User: The target is small ribosomal subunit protein bS6 from the Patescibacteria group: MRKYRLILVLKSDIKKEEKQKLLDDVKKWAGKISEEKVEEIGEKKFAYTIKHEKKGDYVMIRFSSERVEGDLEKRILMQNSVLRHLLIRD

The starting binder is this nanobody: QVQLQESGGGLVQAGGSLRLSCAASERLSELLTVGWFRQAPGREREFLAQIVIHEDATYYAESVKDRTTISRDNAKNTVYLEMNNLNADDTGIYFCAATRYAFDVGESEYDYWGQGTQVTVSS

The two are predicted to dock like this:
Amino acid sequence: MRKYRLILVLKSDIKKEEKQKLLDDVKKWAGKISEEKVEEIGEKKFAYTIKHEKKGDYVMIRFSSERVEGDLEKRILMQNSVLRHLLIRD
Amino acid sequence: QVQLQESGGGLVQAGGSLRLSCAASERLSELLTVGWFRQAPGREREFLAQIVIHEDATYYAESVKDRTTISRDNAKNTVYLEMNNLNADDTGIYFCAATRYAFDVGESEYDYWGQGTQVTVSS
Repeated sequence: MRKYRLILVLKSDIKKEEKQKLLDDVKKWAGKISEEKVEEIGEKKFAYTIKHEKKGDYVMIRFSSERVEGDLEKRILMQNSVLRHLLIRD
Repeated sequence: QVQLQESGGGLVQAGGSLRLSCAASERLSELLTVGWFRQAPGREREFLAQIVIHEDATYYAESVKDRTTISRDNAKNTVYLEMNNLNADDTGIYFCAATRYAFDVGESEYDYWGQGTQVTVSS
């Protein structure tokens, strides 16, 4: 069982309902996970422009899994509302 | 609370190089981003470089990218800034800073700051 941190950088104007659906979907795409915790980090200003945005909404999802689904990051990359992500295995 | 300590400053001749160290009081893996900033006399603090610890991804300010390198040594809990071909405009106090929760972010989003180290470039 390994611990993961998944940081998502979302468009600042993402609607609350769209954001909740995205977070729910990401947890499902990760596969069999446990001890998941969503931490709302908040809006942060970028040091440089990312996809024409100067700021983003940072969210961290902590979870445990024996094996994260191999297409998790591919599915995240397909989401227009996600400017960047970082998946960290601790 | 992480503490950051810069070292390696001092007097450098124009055309020379600097190599600064930023020692962290905890493992670098507990941080997400470490960055370097500087403040010239009478000017606002400016971003120089940042490294995202887990991706080993680096980003540099346009004004210095051709002569600057940020790097890390996990065993020593230290992040480095190297800058070549120094000139008088590089004189100032150099700061390292860190955050646990963000990457790709500007100065206002860094949570922990070192005390700074003076670099003076003479001609």

Where do they meet?

Advisor: On the target's strands and an adjoining loop. Numbering runs sequentially along each chain. In the binder's CDR3, Phe103 nestles among target Ile7, Val9, Tyr58, Arg84, His85 and Leu86, while binder Asp104 and Glu109 form salt bridges with target Arg84 and Lys44, respectively. CDR1 and CDR2 both reach target Arg5. Structures and outcomes here are computed, with predictions rather than assays deciding each comparison.

User: Taking that design as the template, what does arginine in place of Glu55 in CDR2 do?

Advisor: Predicted binding is about the same, so the template stays. A salt bridge to target Arg84 gives way to one with target Glu73, and contact with target Leu86 persists. One charge pair may simply compensate for the other.

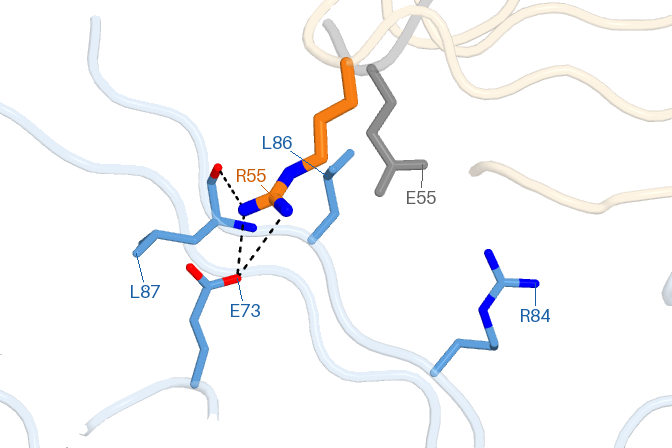
Arginine in place of Glu55, with the old side chain gray, the new one orange, and target Glu73, Arg84, Leu86 and Leu87 blue. Each close-up shows one of several predicted models, with close polar atoms joined by dashes; only those that persist from model to model count as bonds in the text.

User: What about aspartate in place of Tyr101, histidine in place of Gly106 and asparagine in place of Glu109, all in CDR3?

Advisor: Together they are predicted to be harmless but no help, and are not kept. Asp101 still touches target Ile41, and His106 retains the backbone hydrogen bond to target Lys45 while also resting against it. The salt bridge to target Lys44 disappears, perhaps offset by the added packing.

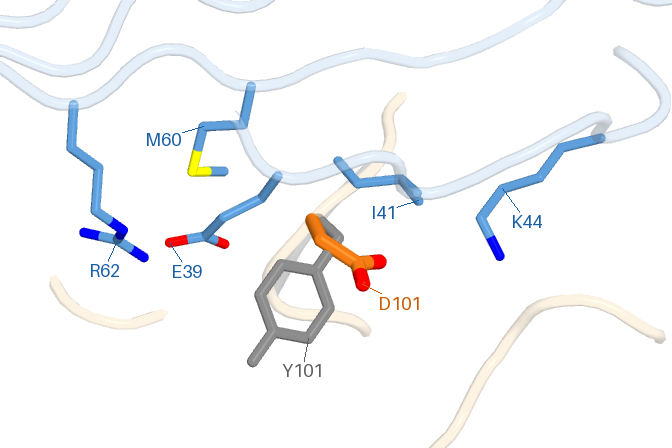
Aspartate in place of Tyr101, near target Ile41, Lys44 and Met60.

User: And tyrosine in place of Phe103, valine in place of Ser108 and aspartate in place of Glu109?

Advisor: This candidate is a poorer predicted binder. It cannot be placed reliably, so its contacts are unknown. Tyrosine's hydroxyl may suit the largely nonpolar surroundings of binder Phe103 badly, but any of these CDR3 substitutions could contribute.

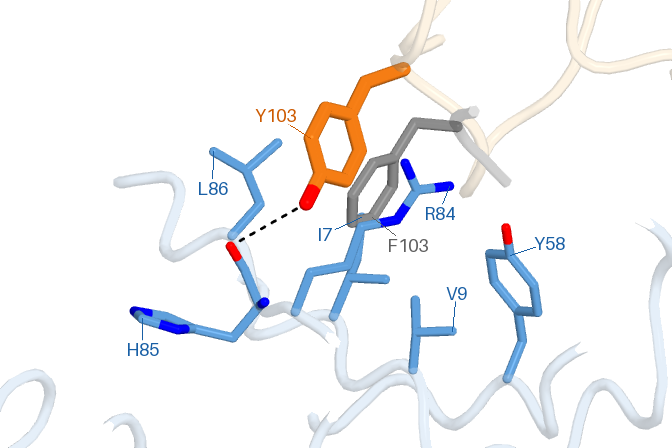
Tyrosine in place of Phe103, with target Ile7, Val9 and Tyr58.

User: How about leucine in place of Gln50 in CDR2, with tryptophan in place of Phe103 and lysine in place of Glu109?

Advisor: The modelled interface deteriorates, and the binding position is uncertain. In the template, Gln50 only grazes target Ala47 and Tyr48. Tryptophan might crowd the phenylalanine's pocket, and lysine might repel target Lys44, though the effects cannot be separated.

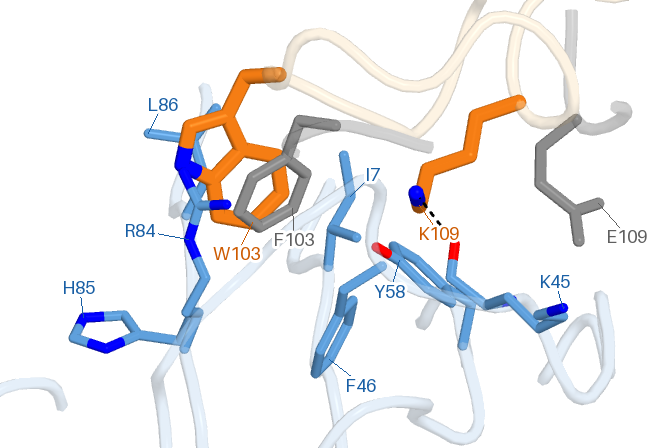
Tryptophan in place of Phe103 and lysine in place of Glu109, with target Ile7, Lys45 and Tyr58.

User: What happens with leucine in place of Phe103, glycine in place of Asp104 and asparagine in place of Glu109?

Advisor: The result is a far poorer predicted binder, with no dependable placement. It gives up an aromatic ring and the acids that paired with target Arg84 and Lys44. Glycine may also loosen the loop.

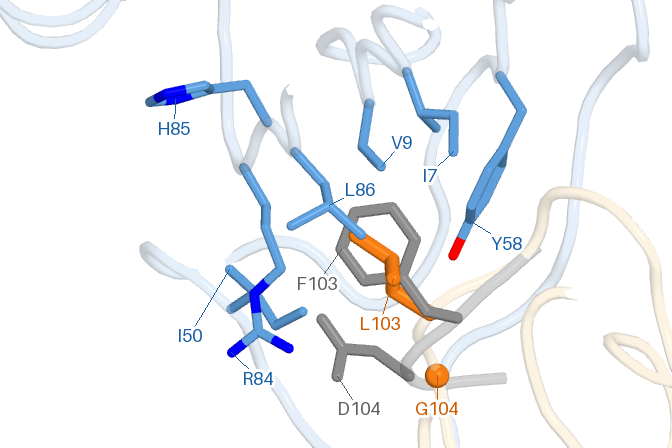
Leucine in place of Phe103 and glycine in place of Asp104, with target Val9, Ile50 and Arg84.

User: And glutamine in place of Phe103, alone?

Advisor: That is predicted to be harmful. No trustworthy arrangement emerges, but this candidate isolates the position. A flexible, polar amide probably cannot replace the ring's packing against target Ile7, Val9 and Leu86.

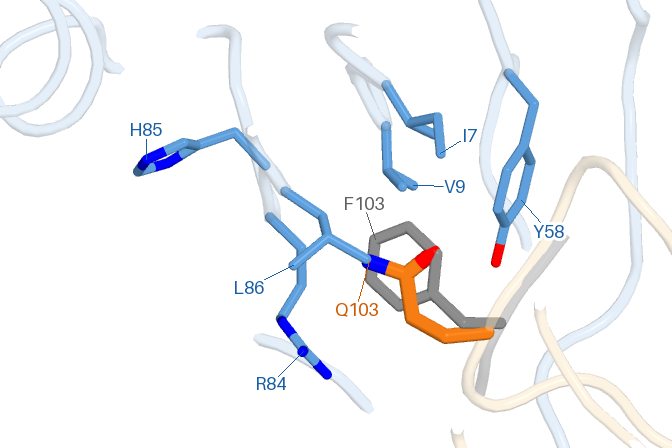
Glutamine in place of Phe103, with target Ile7, Val9 and Leu86.

User: What does tryptophan in place of Val105 in CDR3 do?

Advisor: The modelled interface deteriorates sharply. Valine lies against target Lys44 and Tyr58, where a bulky double ring may not fit. That remains an inference, since this candidate's placement is unresolved.

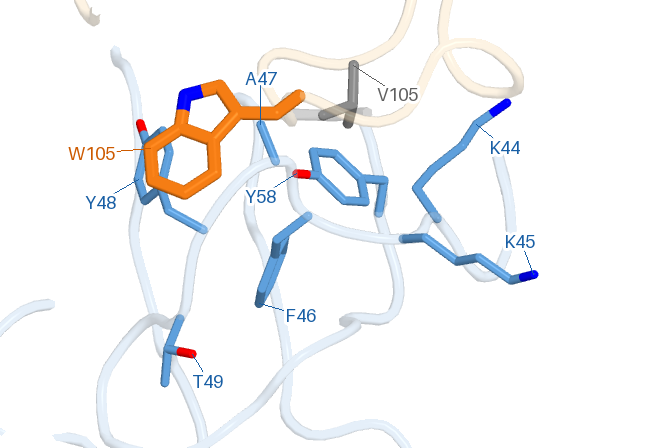
Tryptophan in place of Val105, laid onto the template's pose beside target Lys44, Phe46 and Tyr58.

User: What about arginine in place of Glu55, tryptophan in place of Tyr101 and methionine in place of Glu109?

Advisor: This is a far better predicted binder, and it becomes the template with all three substitutions. Where Tyr101 touched target Ile41, Trp101 also reaches target Lys44 and Tyr58. Met109 gives up glutamate's polar bonds and lies against target Lys44, Phe46 and Tyr58. Arg55 hydrogen-bonds to the backbone of target Leu87. The nanobody shifts, moving its Leu32 from target Ile7 to Leu86 and Ile88.

Broader nonpolar packing is a plausible cause, especially as Arg55 alone made little difference, but no single substitution can take the credit.

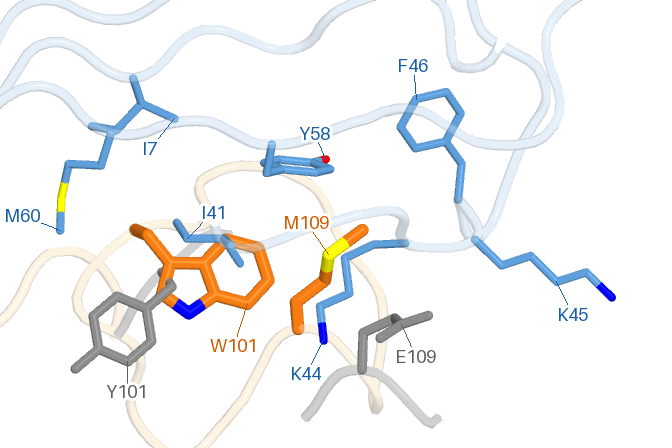
Tryptophan in place of Tyr101 and methionine in place of Glu109, with target Ile41, Lys44, Phe46 and Tyr58.

User: On this template, what does glutamine in place of Glu30 in CDR1 do?

Advisor: The modelled interface holds level, and the template stays. Either residue only brushes target Arg5. Binder His54 loses a hydrogen bond to target Asp90, apparently at little cost.

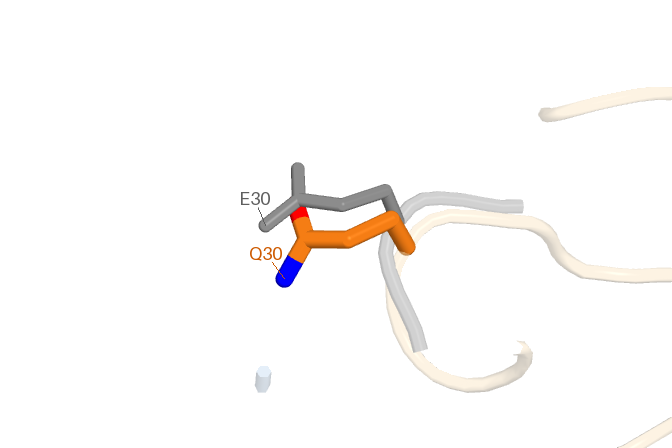
Glutamine in place of Glu30, with no target residue close enough to draw.

User: And tyrosine in place of His54 in CDR2?

Advisor: It is predicted to be very harmful. Tyrosine keeps the contact with target Ile88 but loses histidine's hydrogen bonds to target Arg5 and Asp90. The backbones of binder Leu31 and Arg100 also release that arginine, suggesting that the larger ring disrupts a shared polar network.

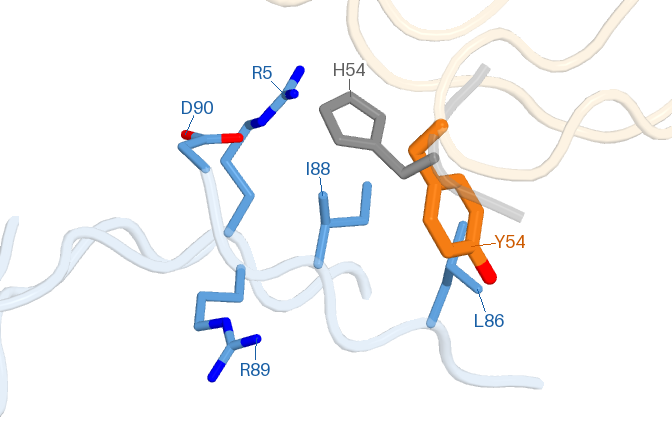
Tyrosine in place of His54, near target Arg5, Ile88 and Asp90.

User: How does glutamine in place of Asp104 fare?

Advisor: It gives a poorer predicted binder. Aspartate hydrogen-bonds to target Tyr58 and pairs with target Arg84, whereas neutral glutamine just leans on target Ile50. A short, negatively charged side chain seems to suit this spot.

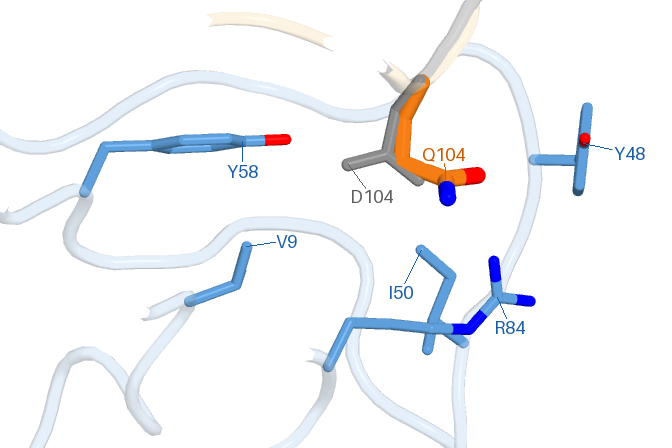
Glutamine in place of Asp104, near target Ile50, Tyr58 and Arg84.

User: What about phenylalanine in place of Trp101, arginine in place of Val105 and glutamate in place of Met109?

Advisor: The modelled interface deteriorates greatly. Phe101 keeps tryptophan's partners, but neither Arg105 nor Glu109 holds a lasting contact. The nanobody shifts, and its Leu31 and His54 lose their bonds to target Arg5. Glu109 made a salt bridge in the starting design, so a residue's contacts evidently depend on its surroundings.

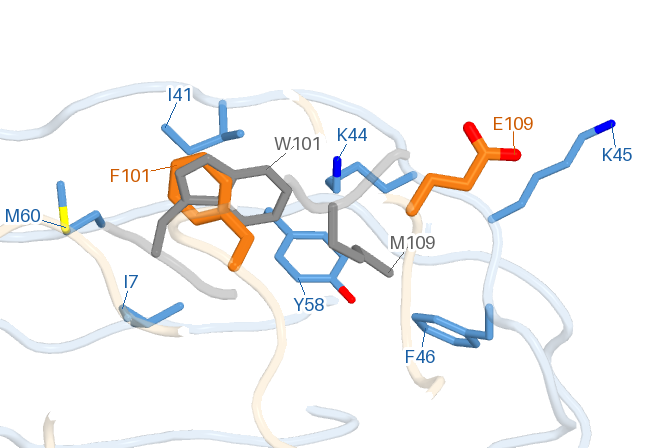
Phenylalanine in place of Trp101 and glutamate in place of Met109, with target Ile41, Lys44 and Tyr58.

User: And lysine in place of Met109, alone?

Advisor: That makes a much poorer predicted binder. Methionine's packing against target Lys44, Phe46 and Tyr58 vanishes, and lysine finds no stable partner. Both side chains are long and flexible, so the likely problem is a charge on a nonpolar patch, next to another lysine.

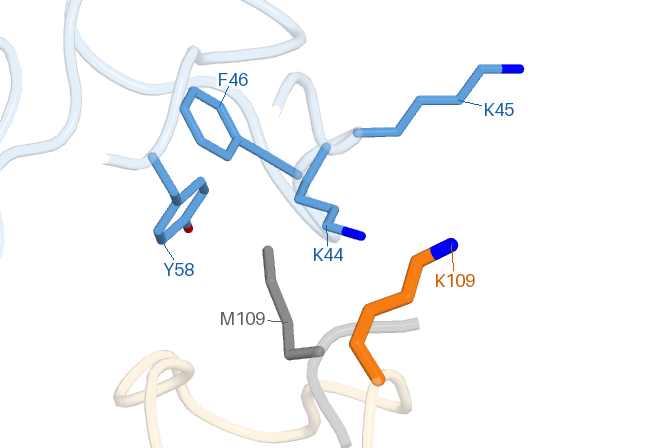
Lysine in place of Met109, with target Lys44, Phe46 and Tyr58.

User: What does glycine in place of Ala102 in CDR3 do?

Advisor: The modelled interface improves, and this candidate becomes the template. Neither residue consistently touches the target, so direct contacts don't explain it. Binder Ser108 gains a hydrogen bond to the backbone of target Lys45, perhaps because glycine lets the loop settle differently.

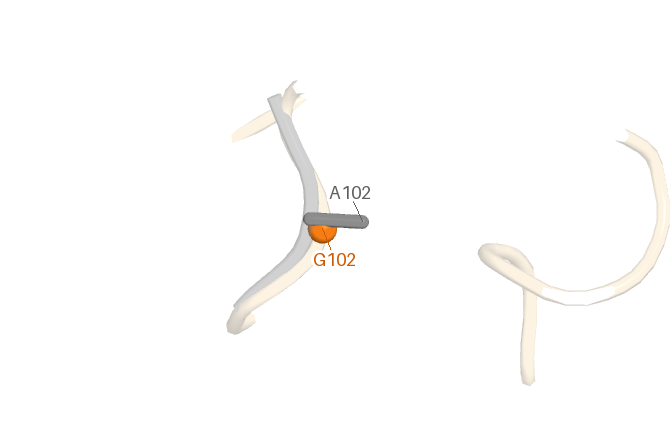
Glycine in place of Ala102, with no target residue near enough to show.

User: How about phenylalanine in place of Leu32, serine in place of Val52 and glutamate in place of Asp104, one in each CDR?

Advisor: The combination is predicted to be very harmful, leaving the nanobody's position in doubt. In the template, Leu32 rests on target Leu86 and Ile88, while Val52 scarcely reaches the target. Extra bulk at binder position 32 or an overlong acid beside target Arg84 could spoil the fit, but neither is isolated.

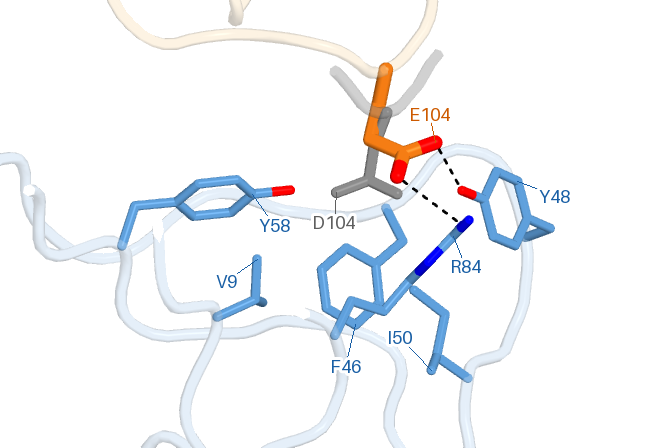
Glutamate in place of Asp104, with target Ile50, Tyr58 and Arg84.

User: And tryptophan in place of Glu30, tyrosine in place of His54 and tryptophan in place of Asp104?

Advisor: This candidate is a poorer predicted binder. Trp30's backbone bonds to target Arg5, but Tyr54 loses histidine's bond to it. Trp104 lies against target Phe46, Ile50 and Arg84 without a salt bridge, and binder Arg100 nears the like charges of target Arg5 and Arg62 while pairing with target Asp90. The new contacts apparently fail to cover the losses.

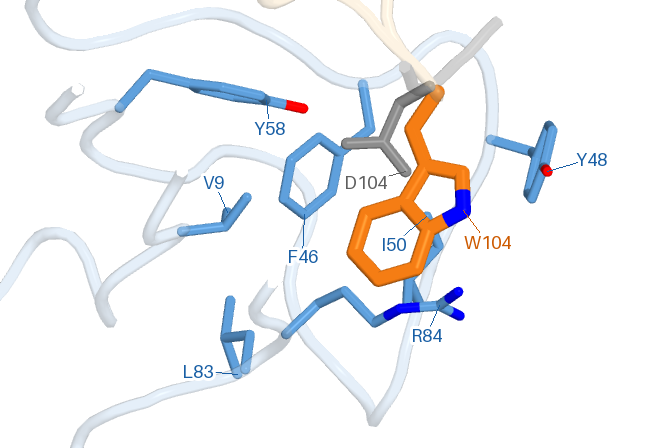
Tryptophan in place of Asp104, near target Phe46, Ile50 and Arg84.

User: What does valine in place of Ser108 do alone?

Advisor: The modelled interface deteriorates. Valine has no hydroxyl to bond with the backbone of target Lys45. Binder Val105 also lets go of target Ala47, and binder Met109 of target Tyr58, so serine may steady this stretch of CDR3.

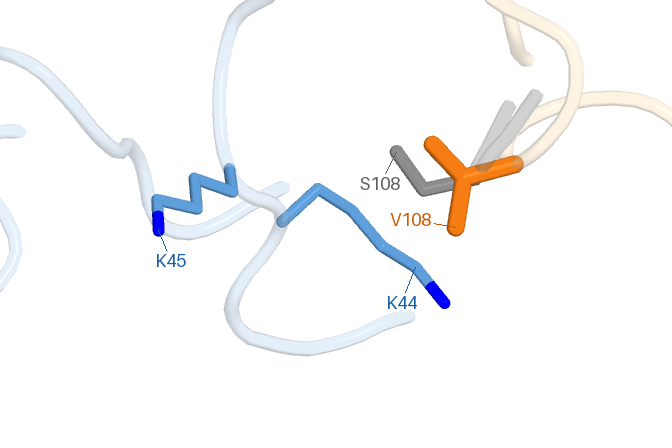
Valine in place of Ser108, beside target Lys44 and Lys45.

User: Which design comes out best overall?

Advisor: The one carrying Arg55, Trp101, Gly102 and Met109, a far better predicted binder than the start, with a confidently modelled interface: QVQLQESGGGLVQAGGSLRLSCAASERLSELLTVGWFRQAPGREREFLAQIVIHRDATYYAESVKDRTTISRDNAKNTVYLEMNNLNADDTGIYFCAATRWGFDVGESMYDYWGQGTQVTVSS

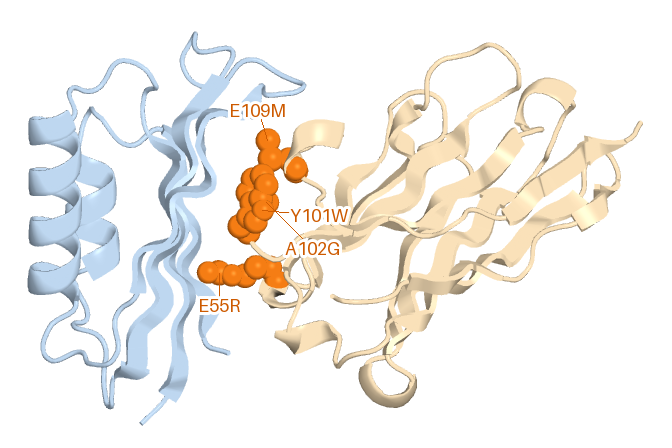
The whole final complex, with the target pale blue, the binder pale orange and the changed side chains as orange spheres.

User: So what does this target want from a binder?

Advisor: The predictions favor nonpolar packing from CDR3: phenylalanine at 103 against target Ile7, Val9 and Leu86, tryptophan at 101 across target Ile41, Lys44, Tyr58 and Met60, and uncharged methionine at 109 on target Tyr58. Tryptophan's benefit, like that of Arg55, appears only in combination.

Around that core, they favor compact polar side chains: histidine at 54 for target Arg5, aspartate at 104 for target Arg84 and Tyr58, and serine at 108 for the backbone of target Lys45. Glycine at 102 seems to help indirectly.

They argue against replacing binder Phe103, putting a charge at 109 once methionine packs there, enlarging His54 to tyrosine, or removing the acid at 104 or the hydroxyl at 108. Tryptophan at 105 is also disfavored, at least in the starting design.